Mutations in an antibody Fv modelled against a bacterial Nif3-like protein

A phenylalanine on a helix, flanked by acidic side chains, marked the centre of the site on the target, a bacterial Nif3-like dinuclear metal center hexameric protein. All structures and binding outcomes here are computer predictions, not measurements.

Target: MSNVQQLLEQYVKAVRFPDVSGFEILELLDIRSSLALRESELDEAQQAQLEEADSLFLHHIPLLYERISTLGPLSELRRRAAVPCSHWWWYLEKLVLREPIKG

Starting Fv: VH: QVQLVQSGAEVKKPGSSVKVSCKASGYTKRFTYIHWVRQAPGQGLEWMGVILPLFDLSDYNQRFKGRVTITADESTSTAYMELSSLRSEDTAVYYCARSDSVSFEFDYWGQGTLVTVSS VL: DIVMTQTPLSLSVTPGQPASISCRSSRSVDDYSFNYSVHWYLQKPGQSPQLLIYKASNRFIGVPDRFSGSGSGTDFTLKISRVEAEDVGVYYCSQGTHTQITFGQGTKLEIK

Predicted starting complex, target first:
Amino acid sequence: MSNVQQLLEQYVKAVRFPDVSGFEILELLDIRSSLALRESELDEAQQAQLEEADSLFLHHIPLLYERISTLGPLSELRRRAAVPCSHWWWYLEKLVLREPIKG
Amino acid sequence: QVQLVQSGAEVKKPGSSVKVSCKASGYTKRFTYIHWVRQAPGQGLEWMGVILPLFDLSDYNQRFKGRVTITADESTSTAYMELSSLRSEDTAVYYCARSDSVSFEFDYWGQGTLVTVSS
Amino acid sequence: DIVMTQTPLSLSVTPGQPASISCRSSRSVDDYSFNYSVHWYLQKPGQSPQLLIYKASNRFIGVPDRFSGSGSGTDFTLKISRVEAEDVGVYYCSQGTHTQITFGQGTKLEIK
């Protein structure tokens, strides 16, 4: 089964080319959440790829935040997605301001 | 198997509104987009808009100038398209179609709903 | 809006012969993340459209391998290696780049 490998490849590609629409960024956040649920399936090489991709994500936060904000407030998007606060990639408005993510 | 079942044909007068439903059944992905596409008699396909029901996010073809409203009810897995200020040119078959990707290929289509606008 | 122009608009083919349908976009649709949100559909007489090819070249499940898609930039092609009677109908290309979807005018395929 290469399902988790496909998710990882999608995430890596998306963070390398982040200048896309808000809908595309919303899908990116969902892909990263899916990877988090399956993190135990990643081998050491895949975990390293995920960490590198997360670093690229963090580098692009201002652009990602700008684009996803066209859809509406992130707090409302998180509420509808019912995501846990441990999924830090859903908290772009706090990451831009370097605020703690606390419930 | 995914199925999209639409409401029945309607006959409308100019100036009125129509609301067509599209019930999705079978497997639906969490990020499922429902699109509306219409086809006038003997004509091609015209995209009207999209909704992502999980987030209540929609977008529209600007050619309709705010006459179209797309909504969804997640509890019934049903999307709705309402077209207002109907004209005779709005006579068409209205389709709903599904995508589970932002590349917006439409992998499953409803059976179509004929809306006839006549005086 | 991106205009999708199909050629030819009508095609009459002897069974067993190949067919080729072209779709040209008014602007480049190259997008490094999505790689061409250009898709092909067949609408058989009296039916809803059905997906044949997605993202320019990927055959949808259940579609016979005599159908293939290719192209990049502004030029995209659907090919049928050997036309069969059940292939009659109207073929549409579409583009879905950045949420404003547009369709080509359609190409009617008939058996000669």

Numbering is sequential along each chain. Antibody residues are labelled VH or VL, and unlabelled residues belong to the target. Initially, VH Tyr33, VH Leu52, VH Leu57, VH Val102 and VL Thr99 surrounded the central Phe23. Each candidate was made from and compared with the reference, the best design up to that point.

(1) VH T28I changed a CDR-H1 threonine that had no persistent target contact. With this mutation, the Fv was predicted to bind far less strongly, and the reference was retained. The complex could not be modelled reliably. Contacts did not explain the loss, although the threonine may have supported the loop's shape.

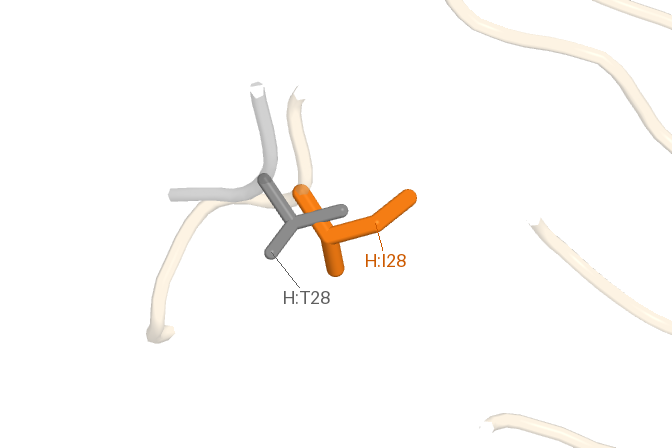
VH T28I is shown with no target residue close enough to draw; in close-ups, old side chains are gray, new ones orange and target residues blue. The close-ups each come from a single predicted structure, whose polar contacts are dashed; only those that persist from model to model count as bonds in the text.

(2) VL I101V shortened a CDR-L3 residue that did not engage the target. Here the mutation raised predicted binding, and the candidate became the reference. Valine made no lasting contact either, so any benefit was presumably indirect.

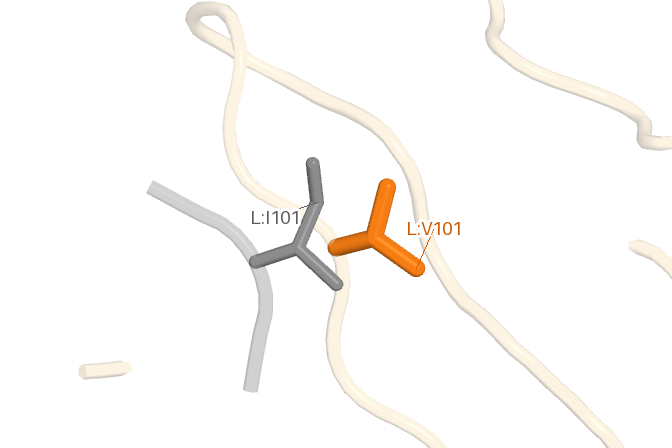
VL I101V is shown with no target residue near enough to appear.

(3) VL Y32S removed a CDR-L1 ring that grazed Phe17. Computed binding was about equal to that of the reference, which was kept. Serine had no stable contact, suggesting that the ring had contributed little.

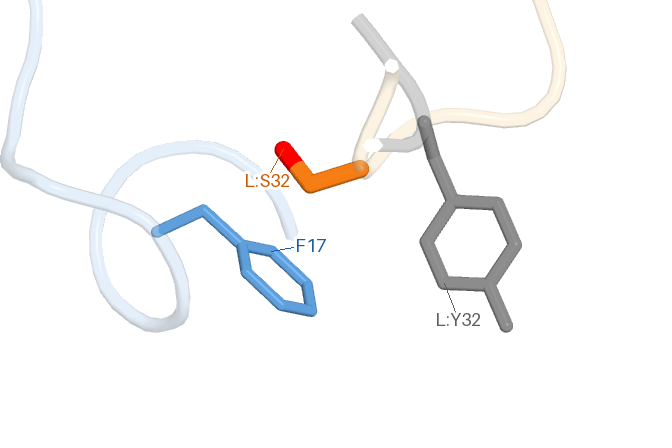
VL Y32S is shown with target Phe17.

(4) VL Y36L replaced another CDR-L1 tyrosine, this one without a consistent target contact. Its effect was to raise predicted affinity, and it was carried forward. Leucine also stayed clear of the target, leaving the gain unexplained by contacts.

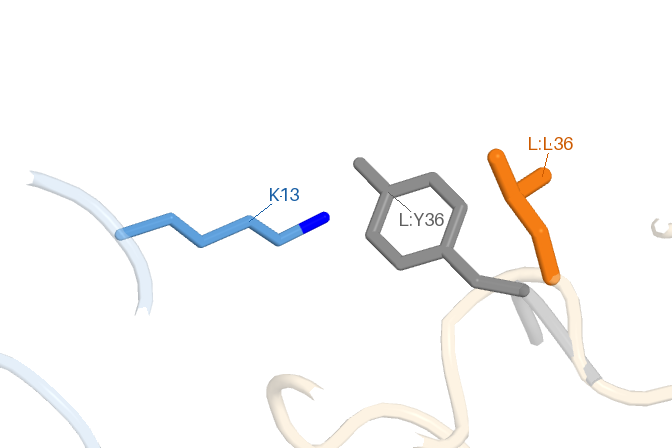
VL Y36L is shown with target Lys13.

(5) VH F31L + Y33A + L57R + S101F altered all three VH loops. VH Phe31 had packed against Leu26 and Asp30, VH Tyr33 against Phe23, and VH Leu57 against Phe23 and Leu71, while VH Ser101 had brushed Glu27. This variant was predicted to bind much worse and was dropped. No dependable binding arrangement emerged. Removing two rings and placing a charge against a hydrophobic patch were plausible causes, but no mutation was tested alone.

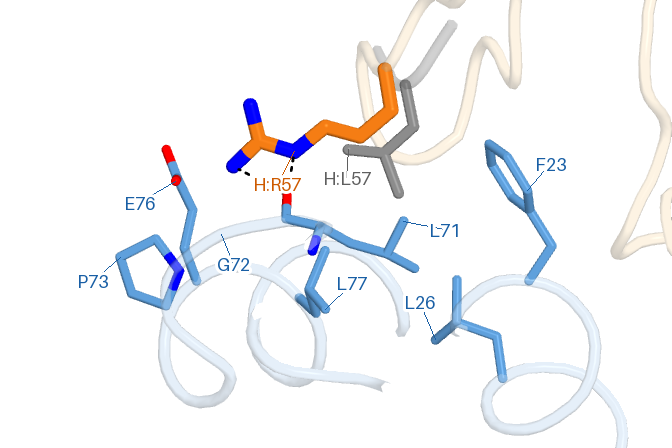
VH L57R is shown with nearby target residues, including Phe23, Leu26, Leu71 and Leu77.

(6) VH L57V + V102S reduced two side chains. In CDR-H2, VH Leu57 had contacted Phe23 and Leu71; in CDR-H3, VH Val102 had contacted Phe23, Glu24 and Glu27, with a backbone hydrogen bond to Glu27. The pair was a predicted improvement and became the reference. Both positions kept their contacts, and the serine added a side-chain hydrogen bond to Glu27. VH Val50 also reached Phe23, and VH Tyr33 reached Glu27. Smaller side chains may have allowed a closer fit, though neither mutation could be credited separately.

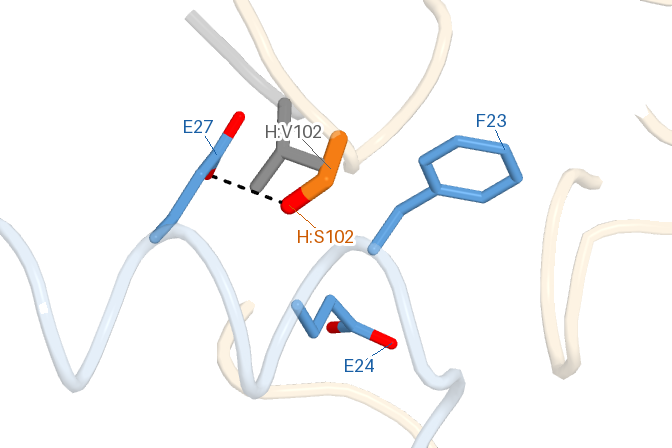
VH V102S is shown with target Phe23, Glu24 and Glu27.

(7) The next candidate combined VH L54F + VL D30E + VL H98N + VL T99A. VH Leu54 had hydrogen-bonded to Arg80 through its backbone, and VL Asp30 had lightly touched Phe17. VL His98 had packed against Asp19 and Val20 and hydrogen-bonded to Asp19, while VL Thr99 had rested on Phe23. With these mutations, the Fv was expected to bind more strongly, and all four were adopted. VH Phe54 kept the backbone bond and added packing on Arg80, while VL Asn98 traded the histidine's contacts for a hydrogen bond to Arg67. The other two positions kept their contacts. Elsewhere, VL Ser33 gained a hydrogen bond to Glu24. An aromatic ring can lie favorably along arginine, which may have helped, but individual contributions were unresolved.

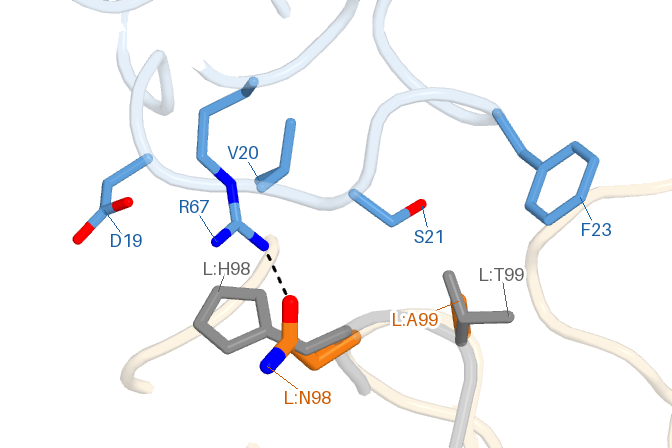
VL H98N + T99A are shown with target Asp19, Val20, Ser21, Phe23 and Arg67.

(8) In VH R30P + VH S58T + VH F104Q + VL A99G, the original VH Arg30 had formed a salt bridge with Asp30, packed on Ala81 and hydrogen-bonded to its backbone. VH Ser58 and VH Phe104 had skirted Phe23, and VL Ala99 had packed against it. Here the mutations sharply lowered predicted binding and were rejected. Proline lost all the arginine's interactions, glutamine and glycine left Phe23, and threonine remained marginal. The missing salt bridge and thinner cover over Phe23 probably both mattered.

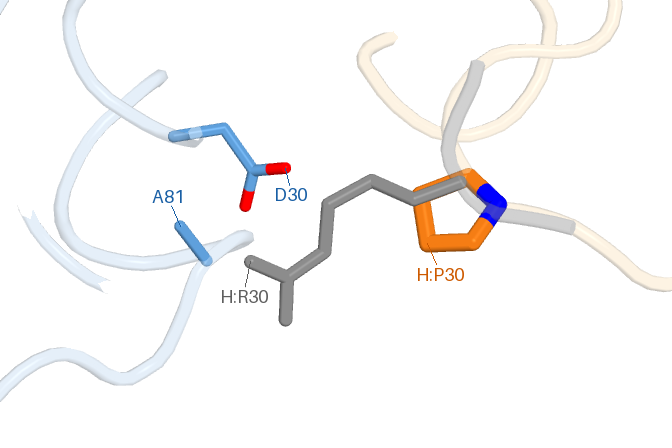
VH R30P is shown with target Asp30 and Ala81.

(9) VH L52V + S58G + S102N + F104L changed four residues around Phe23. VH Leu52 and VH Ser102 had packed on it, the serine also contacting Glu24 and bonding twice to Glu27; the other two had been peripheral. Modelled binding was far below that of the reference, which stood. Valine still met Phe23 and glycine grazed it, but leucine made no lasting contact and asparagine retained only Glu24. VH Tyr33 also lost a hydrogen bond to Glu27. Disruption around Glu27 was a likely, though not isolated, cause.

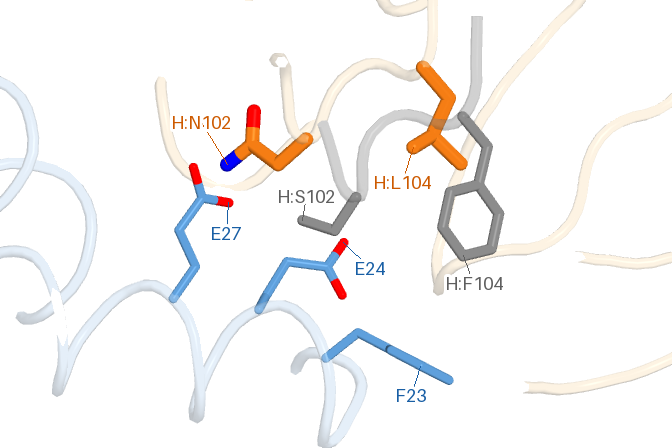
VH S102N + F104L are shown with target Phe23, Glu24 and Glu27.

(10) VH D56E + S102D changed an aspartate at the fringe of Arg80 and the serine bonded to Glu27. Their effect was to lower predicted affinity, and neither was kept. VH Glu56 formed a salt bridge with Arg80, but VH Asp102 lay close to Glu24 and Glu27 and lost the serine's side-chain bond and Phe23 contact. VL Ser33 also lost its bond to Glu24. Charge repulsion may have outweighed the new salt bridge.

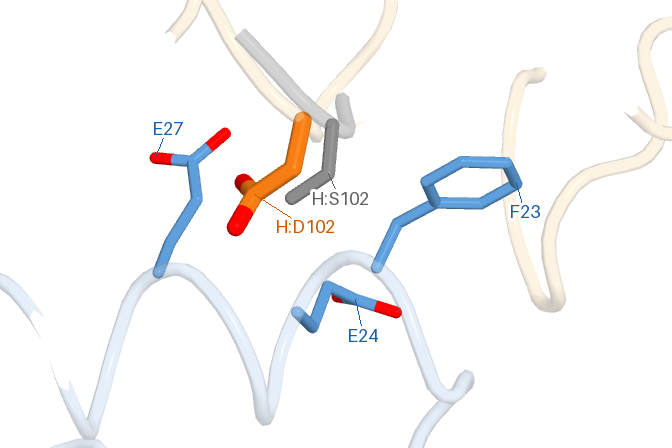
VH S102D is shown with target Phe23, Glu24 and Glu27.

(11) VL N98D introduced a charge at the CDR-L3 residue hydrogen-bonded to Arg67. The variant showed no clear predicted gain or loss, so the reference remained. Aspartate formed a salt bridge with Arg67, while VL Phe34 lost contact with Lys13. That loss, or the cost of stripping water from the charges, may have offset the pairing.

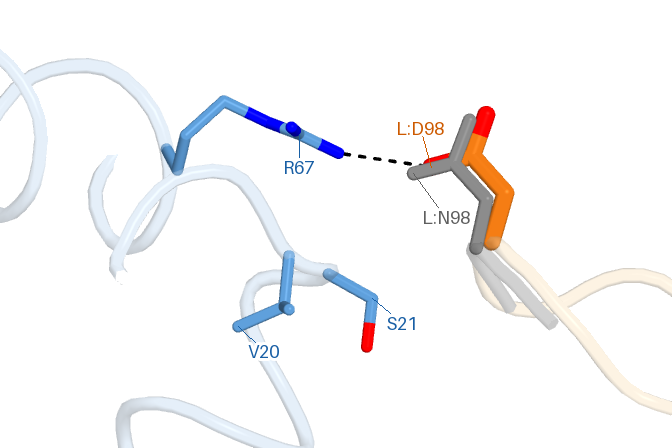
VL N98D is shown with target Val20, Ser21 and Arg67.

(12) VH F31Y + VH Y33L + VH L52F + VL A99Q remodelled the centre of the interface. VH Phe31 had contacted Leu26, Glu27 and Asp30. The other three had packed on Phe23, with VH Tyr33 also bonding to Glu27. The combination was a large predicted setback and was discarded. VH Tyr31 gained a hydrogen bond to Asp30 but left Leu26, which VH Phe52 now reached, and VH Leu33 could not bond to Glu27. VL Gln99 added hydrogen bonds to Thr70 and the backbone of Gly22 and Phe23. However, VH Arg30 released Ala81 and VH Phe54 lost its bond to Arg80, suggesting that the bulkier residues had shifted the Fv.

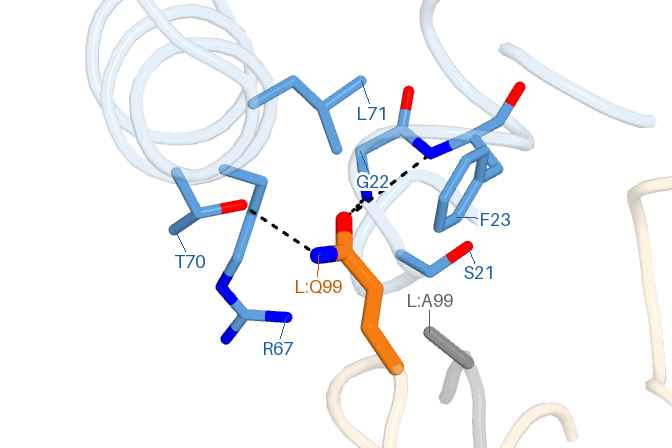
VL A99Q is shown with nearby target residues, including Ser21, Gly22, Phe23 and Thr70.

(13) VH S102A + VL S33R replaced two serines, hydrogen-bonded to Glu27 and Glu24, respectively. With both mutations, the Fv was expected to bind about as strongly, and the reference was unchanged. Alanine kept the packing and the backbone bond to Glu27. Arginine paired with Glu24 and packed on Val20, while VL Tyr32 took over Lys13 from VL Phe34. Either the hydroxyl of VH Ser102 was dispensable or the new contacts compensated for it.

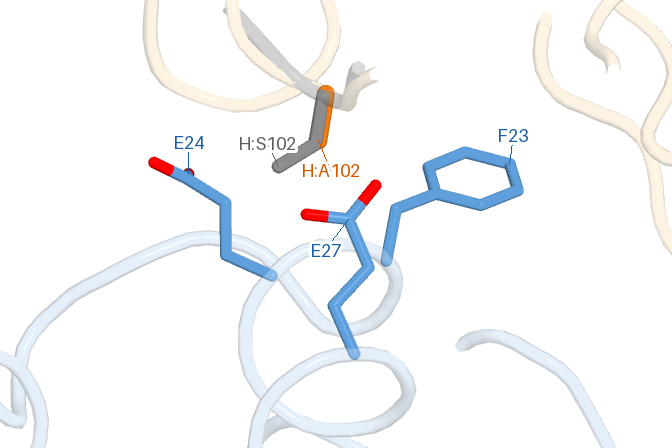
VH S102A is shown with target Phe23, Glu24 and Glu27.

(14) VH V50Y + VH F54Y + VH V57Y + VL E30F enlarged four residues. Both valines had packed on Phe23, VH Val57 also on Leu71; VH Phe54 had lain against Arg80, and VL Glu30 had grazed Phe17. Predicted binding was much weaker than that of the reference, which was retained. The complex had no reliably defined geometry. Two tyrosines in place of valines may have overcrowded Phe23, but this remained an inference.

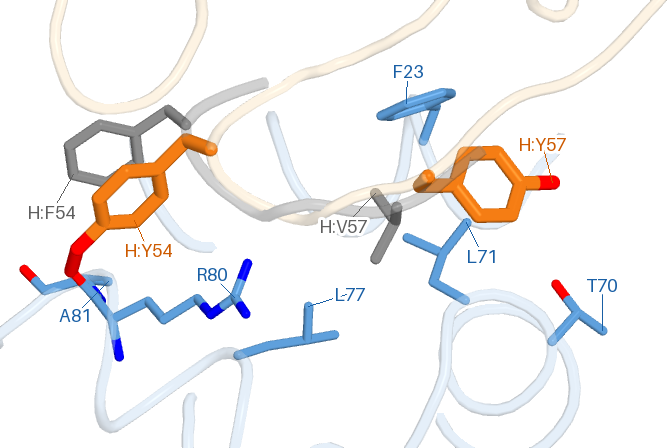
VH V57Y + F54Y are shown with target Phe23, Thr70, Leu71, Leu77, Arg80 and Ala81.

(15) VH S102D alone replaced the serine that packed on Phe23 and Glu24 and bonded twice to Glu27. Here the mutation lowered predicted binding and was not adopted. Aspartate lost both bonds and the Phe23 contact, and VL Ser33 again released Glu24. This mutation was therefore sufficient for a loss, probably through repulsion by the two glutamates.

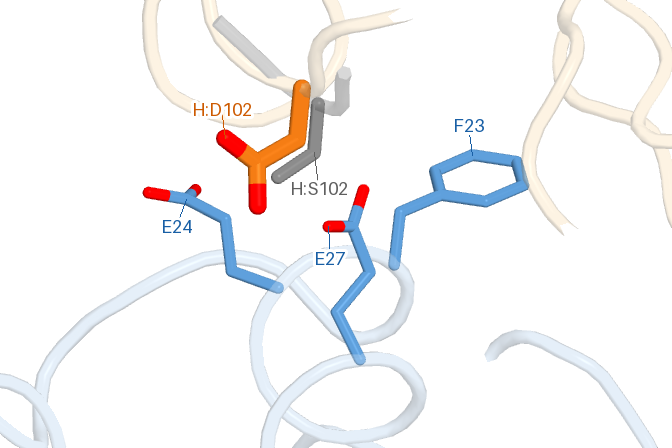
VH S102D is shown with target Phe23, Glu24 and Glu27.

(16) VH F55M + S58F changed two CDR-H2 residues. VH Phe55 had nestled among Leu26, Leu77, Arg80, Ala81 and Trp90, whereas VH Ser58 had only brushed Phe23. The variant was predicted to bind far worse and was dropped. Methionine gained a backbone bond to Arg80 but no longer reached Trp90, and the new phenylalanine remained peripheral. VH Leu52 and VH Phe54 lost their packing on Phe23 and Arg80, respectively. A flexible chain probably filled the pocket less well than a ring, although the second mutation may have contributed.

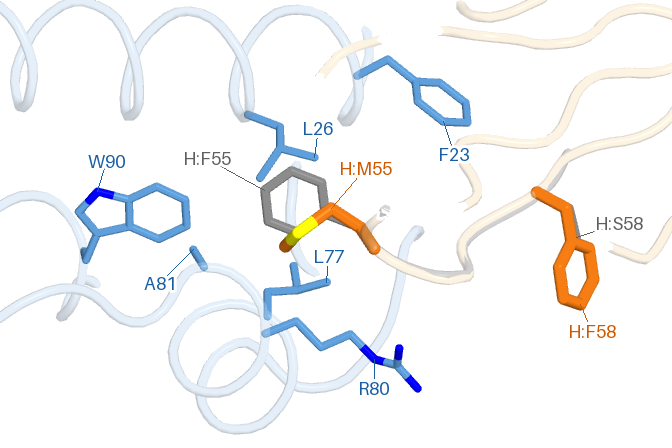
VH F55M + S58F are shown with target Phe23, Leu26, Leu77, Arg80, Ala81 and Trp90.

The best design overall was candidate 7, which had a confidently modelled interface and was predicted to bind far better than the starting Fv. It carried VH L54F + L57V + V102S and VL D30E + Y36L + H98N + T99A + I101V.

Final Fv: VH: QVQLVQSGAEVKKPGSSVKVSCKASGYTKRFTYIHWVRQAPGQGLEWMGVILPFFDVSDYNQRFKGRVTITADESTSTAYMELSSLRSEDTAVYYCARSDSSSFEFDYWGQGTLVTVSS VL: DIVMTQTPLSLSVTPGQPASISCRSSRSVEDYSFNLSVHWYLQKPGQSPQLLIYKASNRFIGVPDRFSGSGSGTDFTLKISRVEAEDVGVYYCSQGTNAQVTFGQGTKLEIK

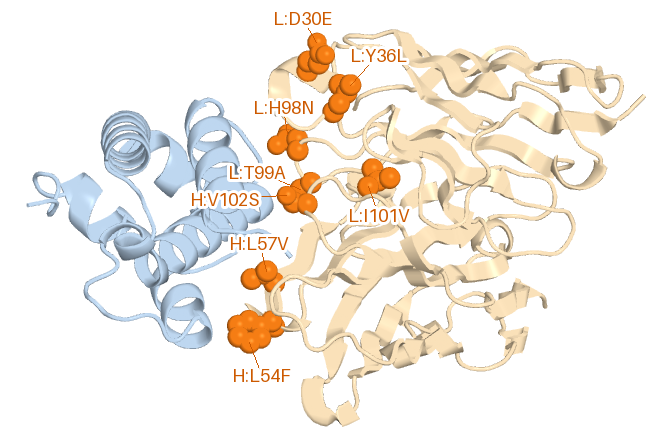
The whole final complex is shown with the target in pale blue, the Fv in pale orange and side chains that differ from the start as orange spheres.

For this target, the predictions favored a close, largely hydrophobic enclosure of Phe23 by VH Tyr33, VH Val50, VH Leu52, VH Val57 and VL Ala99. Beside it, they favored aromatic rings: VH Phe55 in the pocket reaching Trp90, VH Phe54 along Arg80, and VH Phe31 over Leu26. VH Arg30 supplied a positive partner for Asp30. Most of these preferences were inferred from combined mutations.

Next to Glu24 and Glu27, the predictions favored a small, uncharged residue at VH 102, while Arg67 accepted either asparagine or aspartate at VL 98. Outside the contact surface, they preferred VH Thr28, VL Leu36 and VL Val101. They argued against negative charge at VH 102, combinations that crowded or uncovered Phe23, and pursuing extra hydrogen bonds or salt bridges at the expense of existing packing.